# Fitting a nanobody to a helical face of CutC

How does a binder cover exposed aromatic side chains while accommodating the positive charges beside them? That is the problem posed by this helical site on the copper homeostasis protein CutC, from an unclassified Mesoplasma. All structures and outcomes here are computed, with each verdict resting on a predicted interface score and none on an experiment.

Target sequence: MKLEVIATSIVDVKAISQSQADRIEYCHTMVDGGLTPKIKEVKQALLLPDHQPINVMIRPNAKSFAYSWLAYQRMKWSVYQFAKTDVNGFVLGILKKGSNEVDEKRLKKLVKIAQKQSKELVFHRAIDQVPSYSQALDTLKSLGFKTILTTGGHQAITKNFTTLDQLQKMHKVIVMAGGGVNQDNAKEVSLHVDELHVGSSVRVNGWDSSIDIEKINQIKKLIEKG

Starting nanobody: QVQLQESGGGVVGPGGSLRLACAFSGRTDNMFVVAWFRQTPGEERDFVAAIFLFIDFPSYGDFVEGRFTITRDNAKNTVNLQMNFLKPEDTADYYCAAAIEGDGGGDAVYWGQGTQVTVSS

Computed backbone of the complex, before any changes:
């Protein structure tokens, strides 16, 4: 099973490169739940030897997933600029104001830019706000999204296993579990999803501390099937 | 500061055409998109069209329905809106807007003064 780890700096990417993690999600900061990083920093990280594939968060602000016109223009610009680099793909999500349905029209423009450069697409935890997971996954599959990042609902992840099983059974997209995944629950969560995503739980002591390579490797060992 | 000046507004009959121009000057190094919006009295500004300054990537509001074309002229520092098959509902003040990339994620929008388009029989 693939394990994704959040990086917020070049130092984090270097540490994660020495671990058994399979993929990196690069964010600017986690104070607001993850924002678009500076392209100069990501370009420098891409020069590090033996780094895992890096997916970049495309999230211009934490205010809303129903972005203003200006924020949406920034998203398009960011995707265009990053798509010209060796990043593996993008982590993003846009919802319609009011209904919280997936904004297929706005996403289609971003998807076109990303797919022209063969970049993978992950729909982030905004998916947990949609009125219907089934309708959202149909839309995301038709747009060409590979993966969703989900807690499976509004509760702690270990209370959402029925929903996570239902999402996985749809076979529409890869279901990646994120939000509150740690060493204590990773094995149990892994039984209900396709991939795992971890953040502060693999750091020495919270977001302000360094990556703990041993914590990453311990979780990876717990989730290896067979 | 960036300065935006619209021109080309006027009065035209239904089915007619107008060409709006937005000339930009001053500090333009952080501009990444130029757009047109329109506004009728008592309503919010409605998105018409946008184009990125460094790539051919135009976008349009749904109501445009293929009738308008946005283009840029980097040599003249202008962005133009060709409006064809105009309808009475296209009557509005048309505003040019520039999106400016801010340090630390503080993007801003600067607006021109507007140019009136009237479509009347």
């Amino acid at each position: 099973m693939k394990l994704e780890v959040i990086a917020t700096s070049i130092v984090d990417v270097k540490a994660i490169s020495q671990s058994q993690a399979d993929r990196i999600e690069y964010c600017h900061t986690m104070v607001d739940g993850g924002l678009t990083p500076k392209i100069k920093e990501v370009k420098q990280a891409l020069l590090l030897p033996d780094h895992q594939p890096i997916n970049v968060m495309i999230r211009p602000n934490a205010k809303s997933f129903a972005y203003s016109w200006l924020a949406y223009q920034r998203m398009k610009w960011s995707v265009y600029q990053f798509a010209k680099t060796d990043v593996n793909g993008f982590v993003l999500g846009i919802l319609k104001k009011g209904s919280n349905e997936v904004d297929e029209k706005r996403l289609k423009k971003l998807v076109k830019i990303a797919q022209k450069q063969s970049k993978e697409l992950v729909f982030h935890r905004a998916i947990d706000q949609v009125p219907s997971y089934s309708q959202a996954l149909d839309t995301l599959k038709s747009l060409g999204f590979k993966t969703i990042l989900t807690t499976g609902g509004h509760q702690a992840i270990t209370k959402n296993f029925t929903t996570l099983d239902q999402l996985q059974k749809m076979h529409k997209v890869i279901v990646m579990a994120g939000g509150g995944v740690n060493q204590d629950n990773a094995k149990e969560v892994s039984l209900h999803v396709d991939e795992l995503h971890v953040g502060s739980s693999v750091r020495v002591n919270g977001w302000d501390s360094s990556i703990d390579i041993e914590k990453i490797n311990q979780i990876k060992k717990l989730i290896e099937k067979g | 500061q960036v300065q935006l000046q619209e021109s080309g507004g006027g009065v035209v009959g239904p089915g007619g055409s107008l060409r709006l121009a937005c000339a930009f000057s001053g500090r333009t190094d952080n501009m990444f998109v130029v757009a047109w919006f329109r506004q009728t009295p008592g309503e919010e500004r409605d998105f018409v069209a946008a184009i990125f300054l460094f790539i051919d990537f135009p976008s349009y509001g749904d109501f445009v329905e293929g009738r308008f074309t946005i283009t840029r002229d980097n040599a003249k520092n202008t962005v133009n809106l060709q409006m064809n098959f105009l309808k009475p509902e296209d009557t509005a003040d048309y505003y040019c807007a520039a999106a400016i990339e801010g340090d630390g994620g503080g993007d801003a929008v600067y607006w021109g003064q507007g140019t009136q388009v009237t479509v009347s029989s």

Numbering runs sequentially along each chain, without an antibody scheme. The target offers W69, L70, W77, Y80 and I113 among polar Q73 and basic R74, K76, K84 and K105. Every change is made in the binder's best design so far, the incumbent.

## F52→N + S59→G

Q: In CDR2, F52 packs against target Q73, K76 and W77, while S59 grazes K76. What do asparagine and glycine do here?

A: The mutant scores far below the starting design. No reliable pose emerges. Losing the ring is a plausible cause, though the two changes cannot be separated.

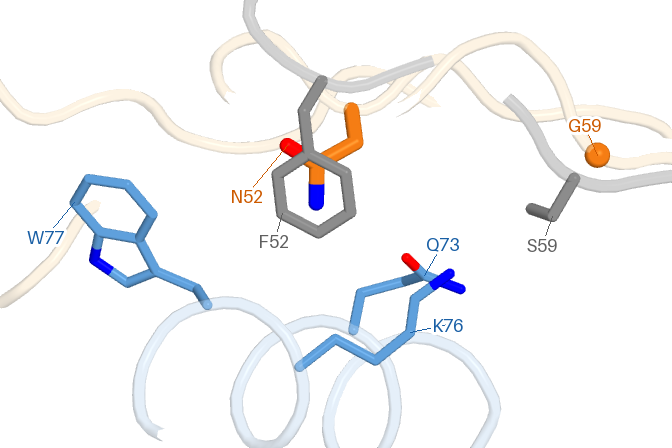
F52→N + S59→G by target Q73, K76 and W77, with old side chains gray, new ones orange and target residues blue. Throughout, dashed lines are the polar contacts of just the one model drawn; the description keeps to bonds found in a majority of the models.

## F54→E + V109→L

Q: F54 in CDR2 rests on target W77, and V109 in CDR3 on L70. How do glutamate and leucine fare?

A: The pair is superior by the score and becomes the incumbent. E54 still lies against W77, L109 reaches target W69, and binder F32 adds target R74. An acid may suit this basic face, and leucine offers more reach, but neither earns the credit alone.

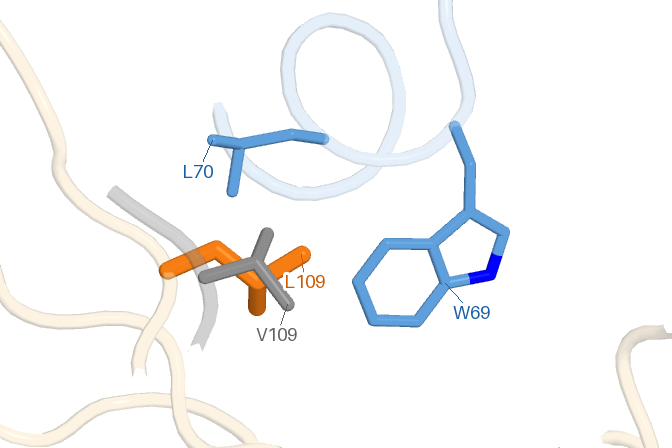
V109→L beside target W69 and L70.

## F32→M

Q: F32 in CDR1 lies against target Q73, R74 and W77. What happens with flexible methionine?

A: It scores below the incumbent. M32 keeps R74 and W77 but gives up Q73, and binder D107 stops packing on target L70. A flat ring probably spans the three residues better.

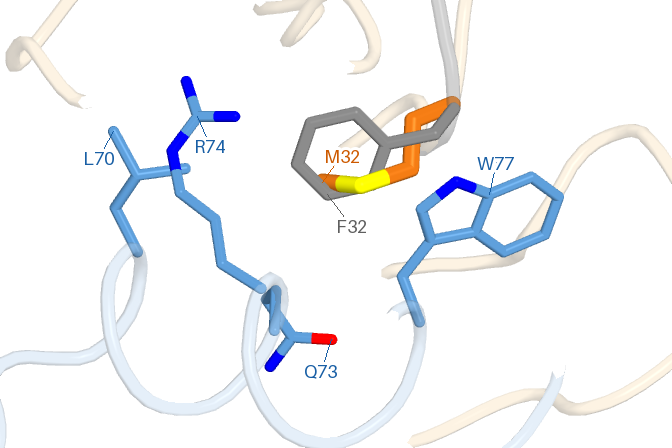
F32→M among target L70, Q73, R74 and W77.

## F32→S

Q: And if that same ring, touching target Q73, R74 and W77, becomes serine?

A: The score falls far below the incumbent's. S32 only brushes R74, and binder F52, E54 and D107 each lose a contact, though others form. Methionine retains more bulk and costs less, suggesting that this space needs filling.

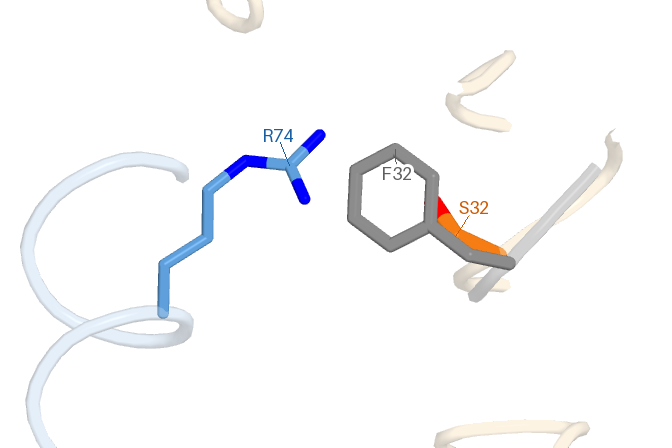
F32→S near target R74, with the old binder laid onto the new pose.

## F52→D

Q: F52 now contacts target K76 and W77. How does aspartate do beside the lysine?

A: This mutant is far inferior by the score. D52 forms a salt bridge with K76 but no longer packs on W77. An exposed ion pair apparently cannot repay the loss of aromatic surface.

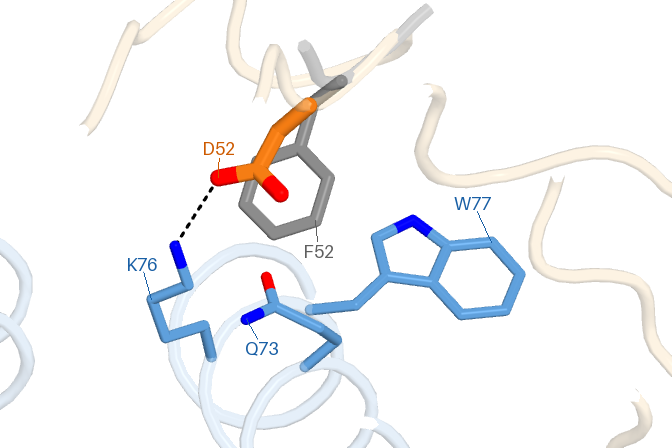
F52→D with target Q73, K76 and W77.

## I55→G

Q: I55 in CDR2 leans on target Y80. What follows when its side chain is removed?

A: The mutant scores above the incumbent and replaces it. The G55 backbone hydrogen-bonds to Y80, binder E54 and F57 both pack on that tyrosine, and F52 regains target Q73. Glycine may let the loop settle closer.

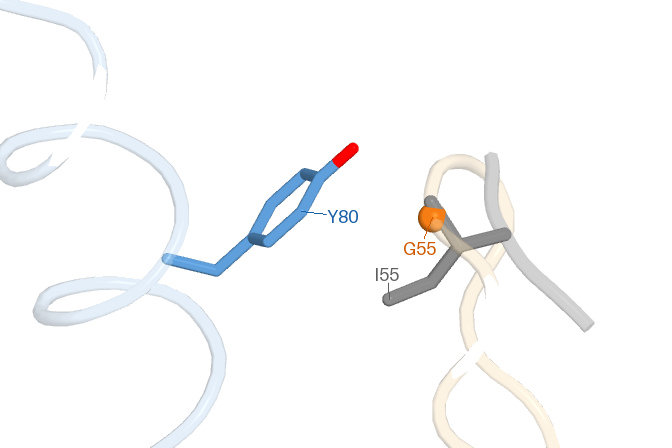
I55→G next to target Y80.

## E54→I + S59→W

Q: E54 packs on target W77 and Y80 and forms a salt bridge with K84, while S59 skims K76. What do two hydrophobic replacements bring?

A: Together they score far below the incumbent. W59 reaches target Q73 and K76, but I54 keeps only W77, and G55 loses its hydrogen bond. The missing charge or crowding by tryptophan could be responsible.

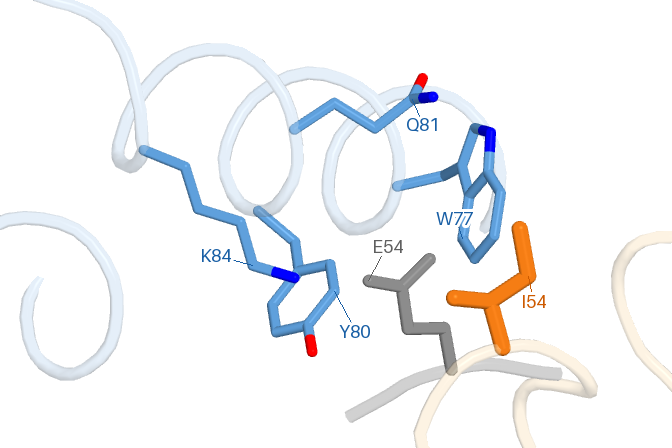
E54→I with target W77, Y80, Q81 and K84.

## E101→Q

Q: E101 in CDR3 makes only slight contact with target R74 in this incumbent. Does its charge matter?

A: The score is about level, so E101 stays. Q101 and binder D107 both pack on R74, while G55's hydrogen bond disappears. The charge seems dispensable, perhaps because D107 already pairs with the arginine.

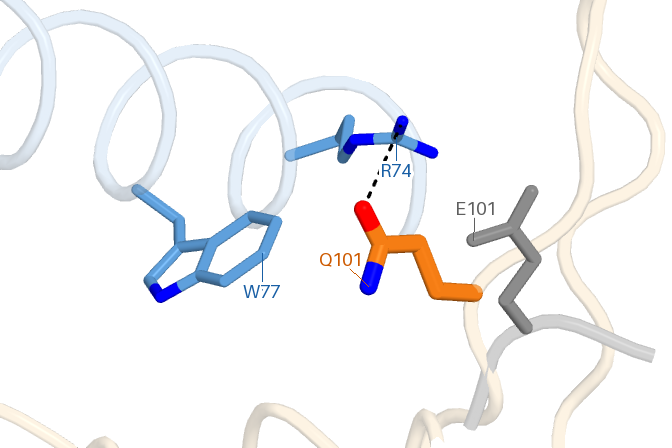
E101→Q near target R74 and W77.

## V33→W

Q: V33 in CDR1 touches target Q73. What does tryptophan do in its place?

A: It is inferior by the score, by a wide margin. The model finds no convincing pose, so no contacts explain the result. Too little room for the indole is a reasonable guess.

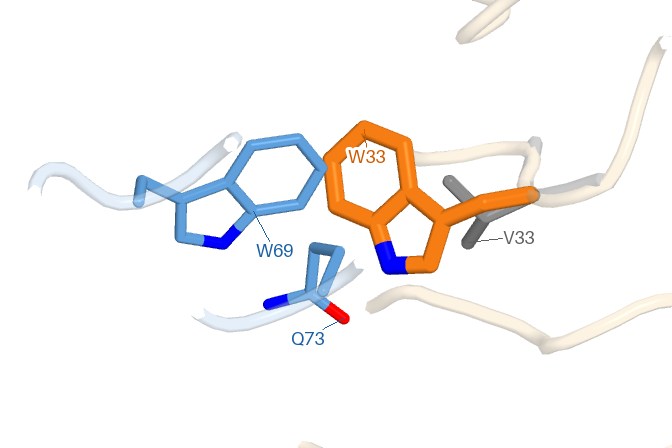
V33→W by target W69 and Q73, with the mutant laid onto the earlier design's pose.

## G55→S + D107→R

Q: G55 hydrogen-bonds through its backbone to target Y80, and D107 in CDR3 packs on L70 and pairs with R74. What about serine and arginine?

A: This pair scores far below the incumbent. Its placement on the target is uncertain. R107 would put like charges together, although serine could also disturb CDR2.

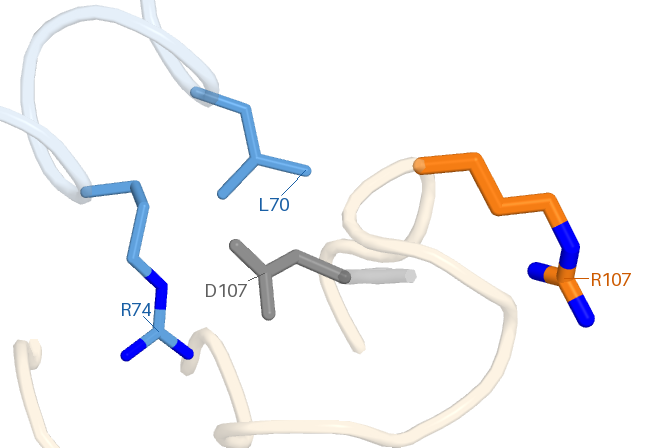
D107→R by target L70 and R74, with the mutant laid onto the earlier design's pose.

## V33→F + E101→G

Q: V33 meets target Q73, and E101 hardly meets R74. What if the first grows and the second shrinks?

A: The result is far inferior by the score. F33 touches target W69, L70 and Q73, but binder F32 loses Q73 and A35 loses W69. As tryptophan also hints, a ring here may crowd its neighbours. G101 still only grazes R74, and its share of the cost is unknown.

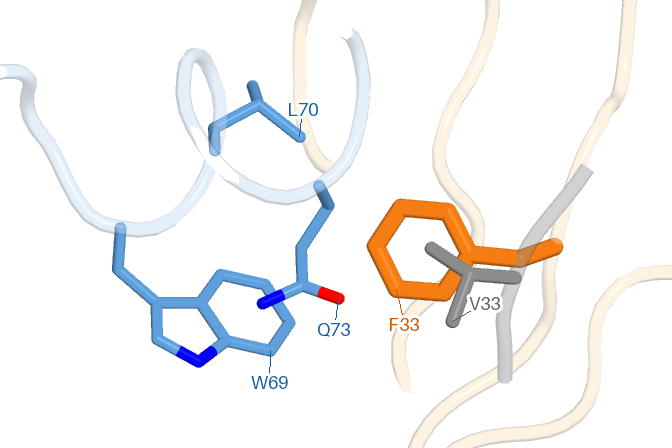
V33→F among target W69, L70 and Q73.

## G102→L + G106→D

Q: Neither of these CDR3 glycines has a lasting contact with the target. Do leucine and aspartate make a difference?

A: The mutant scores above the incumbent, and both changes are carried forward. Neither new residue touches the target steadily, so contacts do not explain the gain. Replacing glycines may stiffen the loop, or the added acid may complement the basic face.

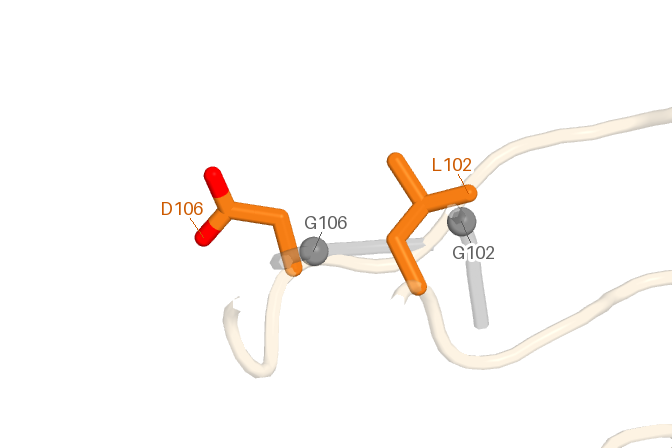
G102→L + G106→D, with no target residue close enough to be drawn.

## E54→Y + F57→Y

Q: E54 contacts target W77, Y80 and K84, and F57 in CDR2 rests on Y80 and I113. How do two tyrosines compare?

A: They score below the incumbent. Y54 packs on W77 and K84 without the salt bridge, and Y57 keeps Y80 but loses I113. Either loss could matter.

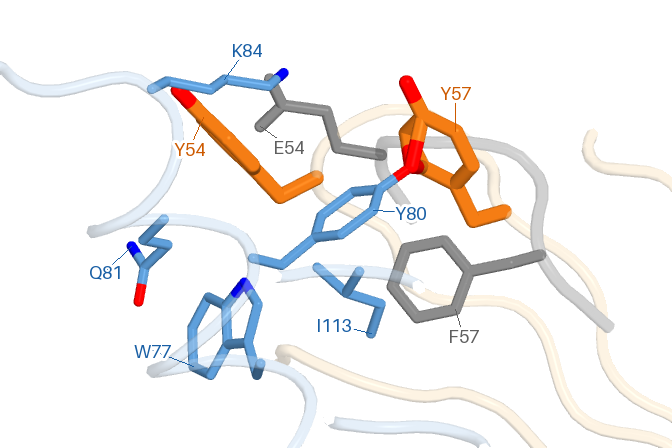
E54→Y + F57→Y with target W77, Y80, Q81, K84 and I113.

## F32→Y + F52→Y

Q: Both rings touch target Q73 and W77, with F32 also on R74 and F52 on K76. What does a hydroxyl on each do?

A: The mutant lands far below the incumbent's score. Yet both rings keep their partners, and Y52 adds hydrogen bonds to Q73 and K76. Binder V33 loses Q73, but the contacts hardly explain so large a drop. Burying hydroxyls may cost more than the bonds return.

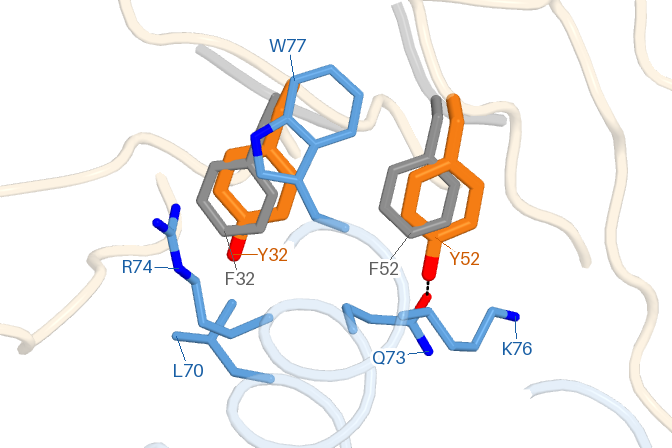
F32→Y + F52→Y among target L70, Q73, R74, K76 and W77.

## S59→G + D107→E

Q: S59 grazes target K76, while D107 sits on L70 and pairs with R74. What comes of glycine and a longer acid?

A: The combination is inferior by the score. E107 keeps L70 and the salt bridge, and G59 makes no steady contact. Binder V33 and F52 both leave target Q73, with F52 gaining Y80 and I113. Either change might shift the fit.

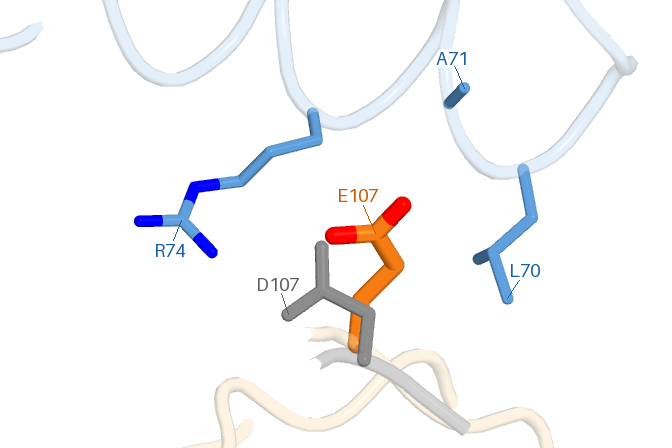
D107→E beside target L70, A71 and R74.

## F32→L + E54→K

Q: F32 spans target Q73, R74 and W77, and E54 lies on W77 and Y80, paired with K84. How do leucine and lysine fare?

A: They score far below the incumbent. L32 retains only R74, and K54 only W77. Reduced packing and repulsion from K84 probably both contribute.

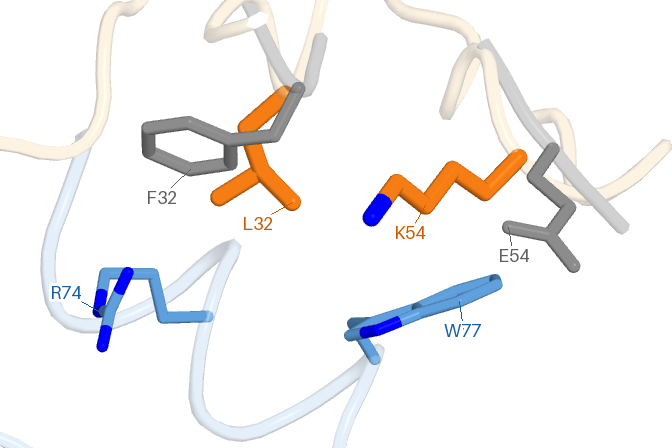
F32→L + E54→K by target R74 and W77, with the old binder laid onto the new pose.

## G55→D + D107→A

Q: G55 now just brushes target Y80, while D107 holds L70 and R74. What if one position gains an acid and the other loses it?

A: By the score, this is far inferior. D55 forms a salt bridge with target K109, and A107 packs on L70 and R74. However, R74 loses its salt bridges to binder positions 101 and 107, and binder F57 leaves Y80. The unpaired arginine or a side chain at 55 could explain the drop.

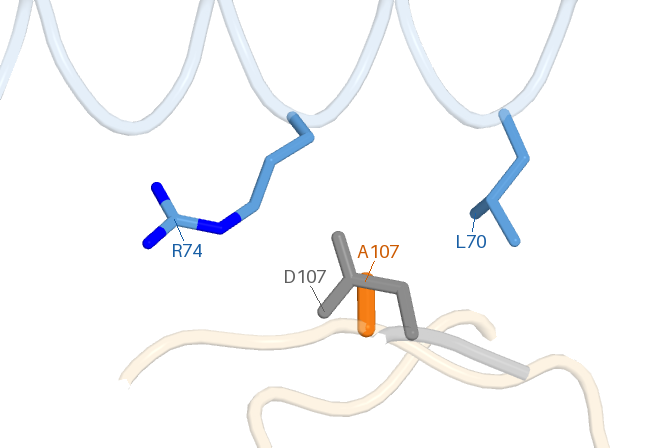
D107→A beside target L70 and R74.

## What this target wants

The best design carries F54→E + I55→G + G102→L + G106→D + V109→L. It scores far above the start, with a confidently predicted interface.

Its sequence: QVQLQESGGGVVGPGGSLRLACAFSGRTDNMFVVAWFRQTPGEERDFVAAIFLEGDFPSYGDFVEGRFTITRDNAKNTVNLQMNFLKPEDTADYYCAAAIELDGGDDALYWGQGTQVTVSS

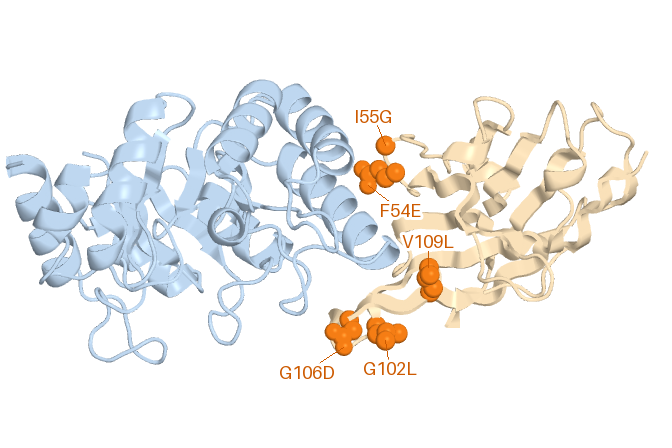
The whole final complex, with the target pale blue, the binder pale orange and side chains that differ from the start as orange spheres.

The predictions favor phenylalanine at binder positions 32 and 52, covering target Q73 and W77 and flanked by R74 and K76. They favor compact valine at 33 and glycine at 55, which appears to let CDR2 approach target Y80. Binder F57 covers target Y80 and I113, while A35, F37 and F47, never varied here, join L109 on target W69.

Acids complete the modelled interface: binder E54 pairs with target K84, D62 with K105, and D107 and E101 with R74. Glutamine serves about equally at 101. The evidence for E54, D107 and L109 comes only from paired changes, as does that for the non-contacting L102 and D106.

The predictions discourage shrinking the rings at 32 and 52 or making both tyrosine, putting a ring at 33, and facing the target's basic residues with positive charge. They also caution against trading good packing for a new salt bridge.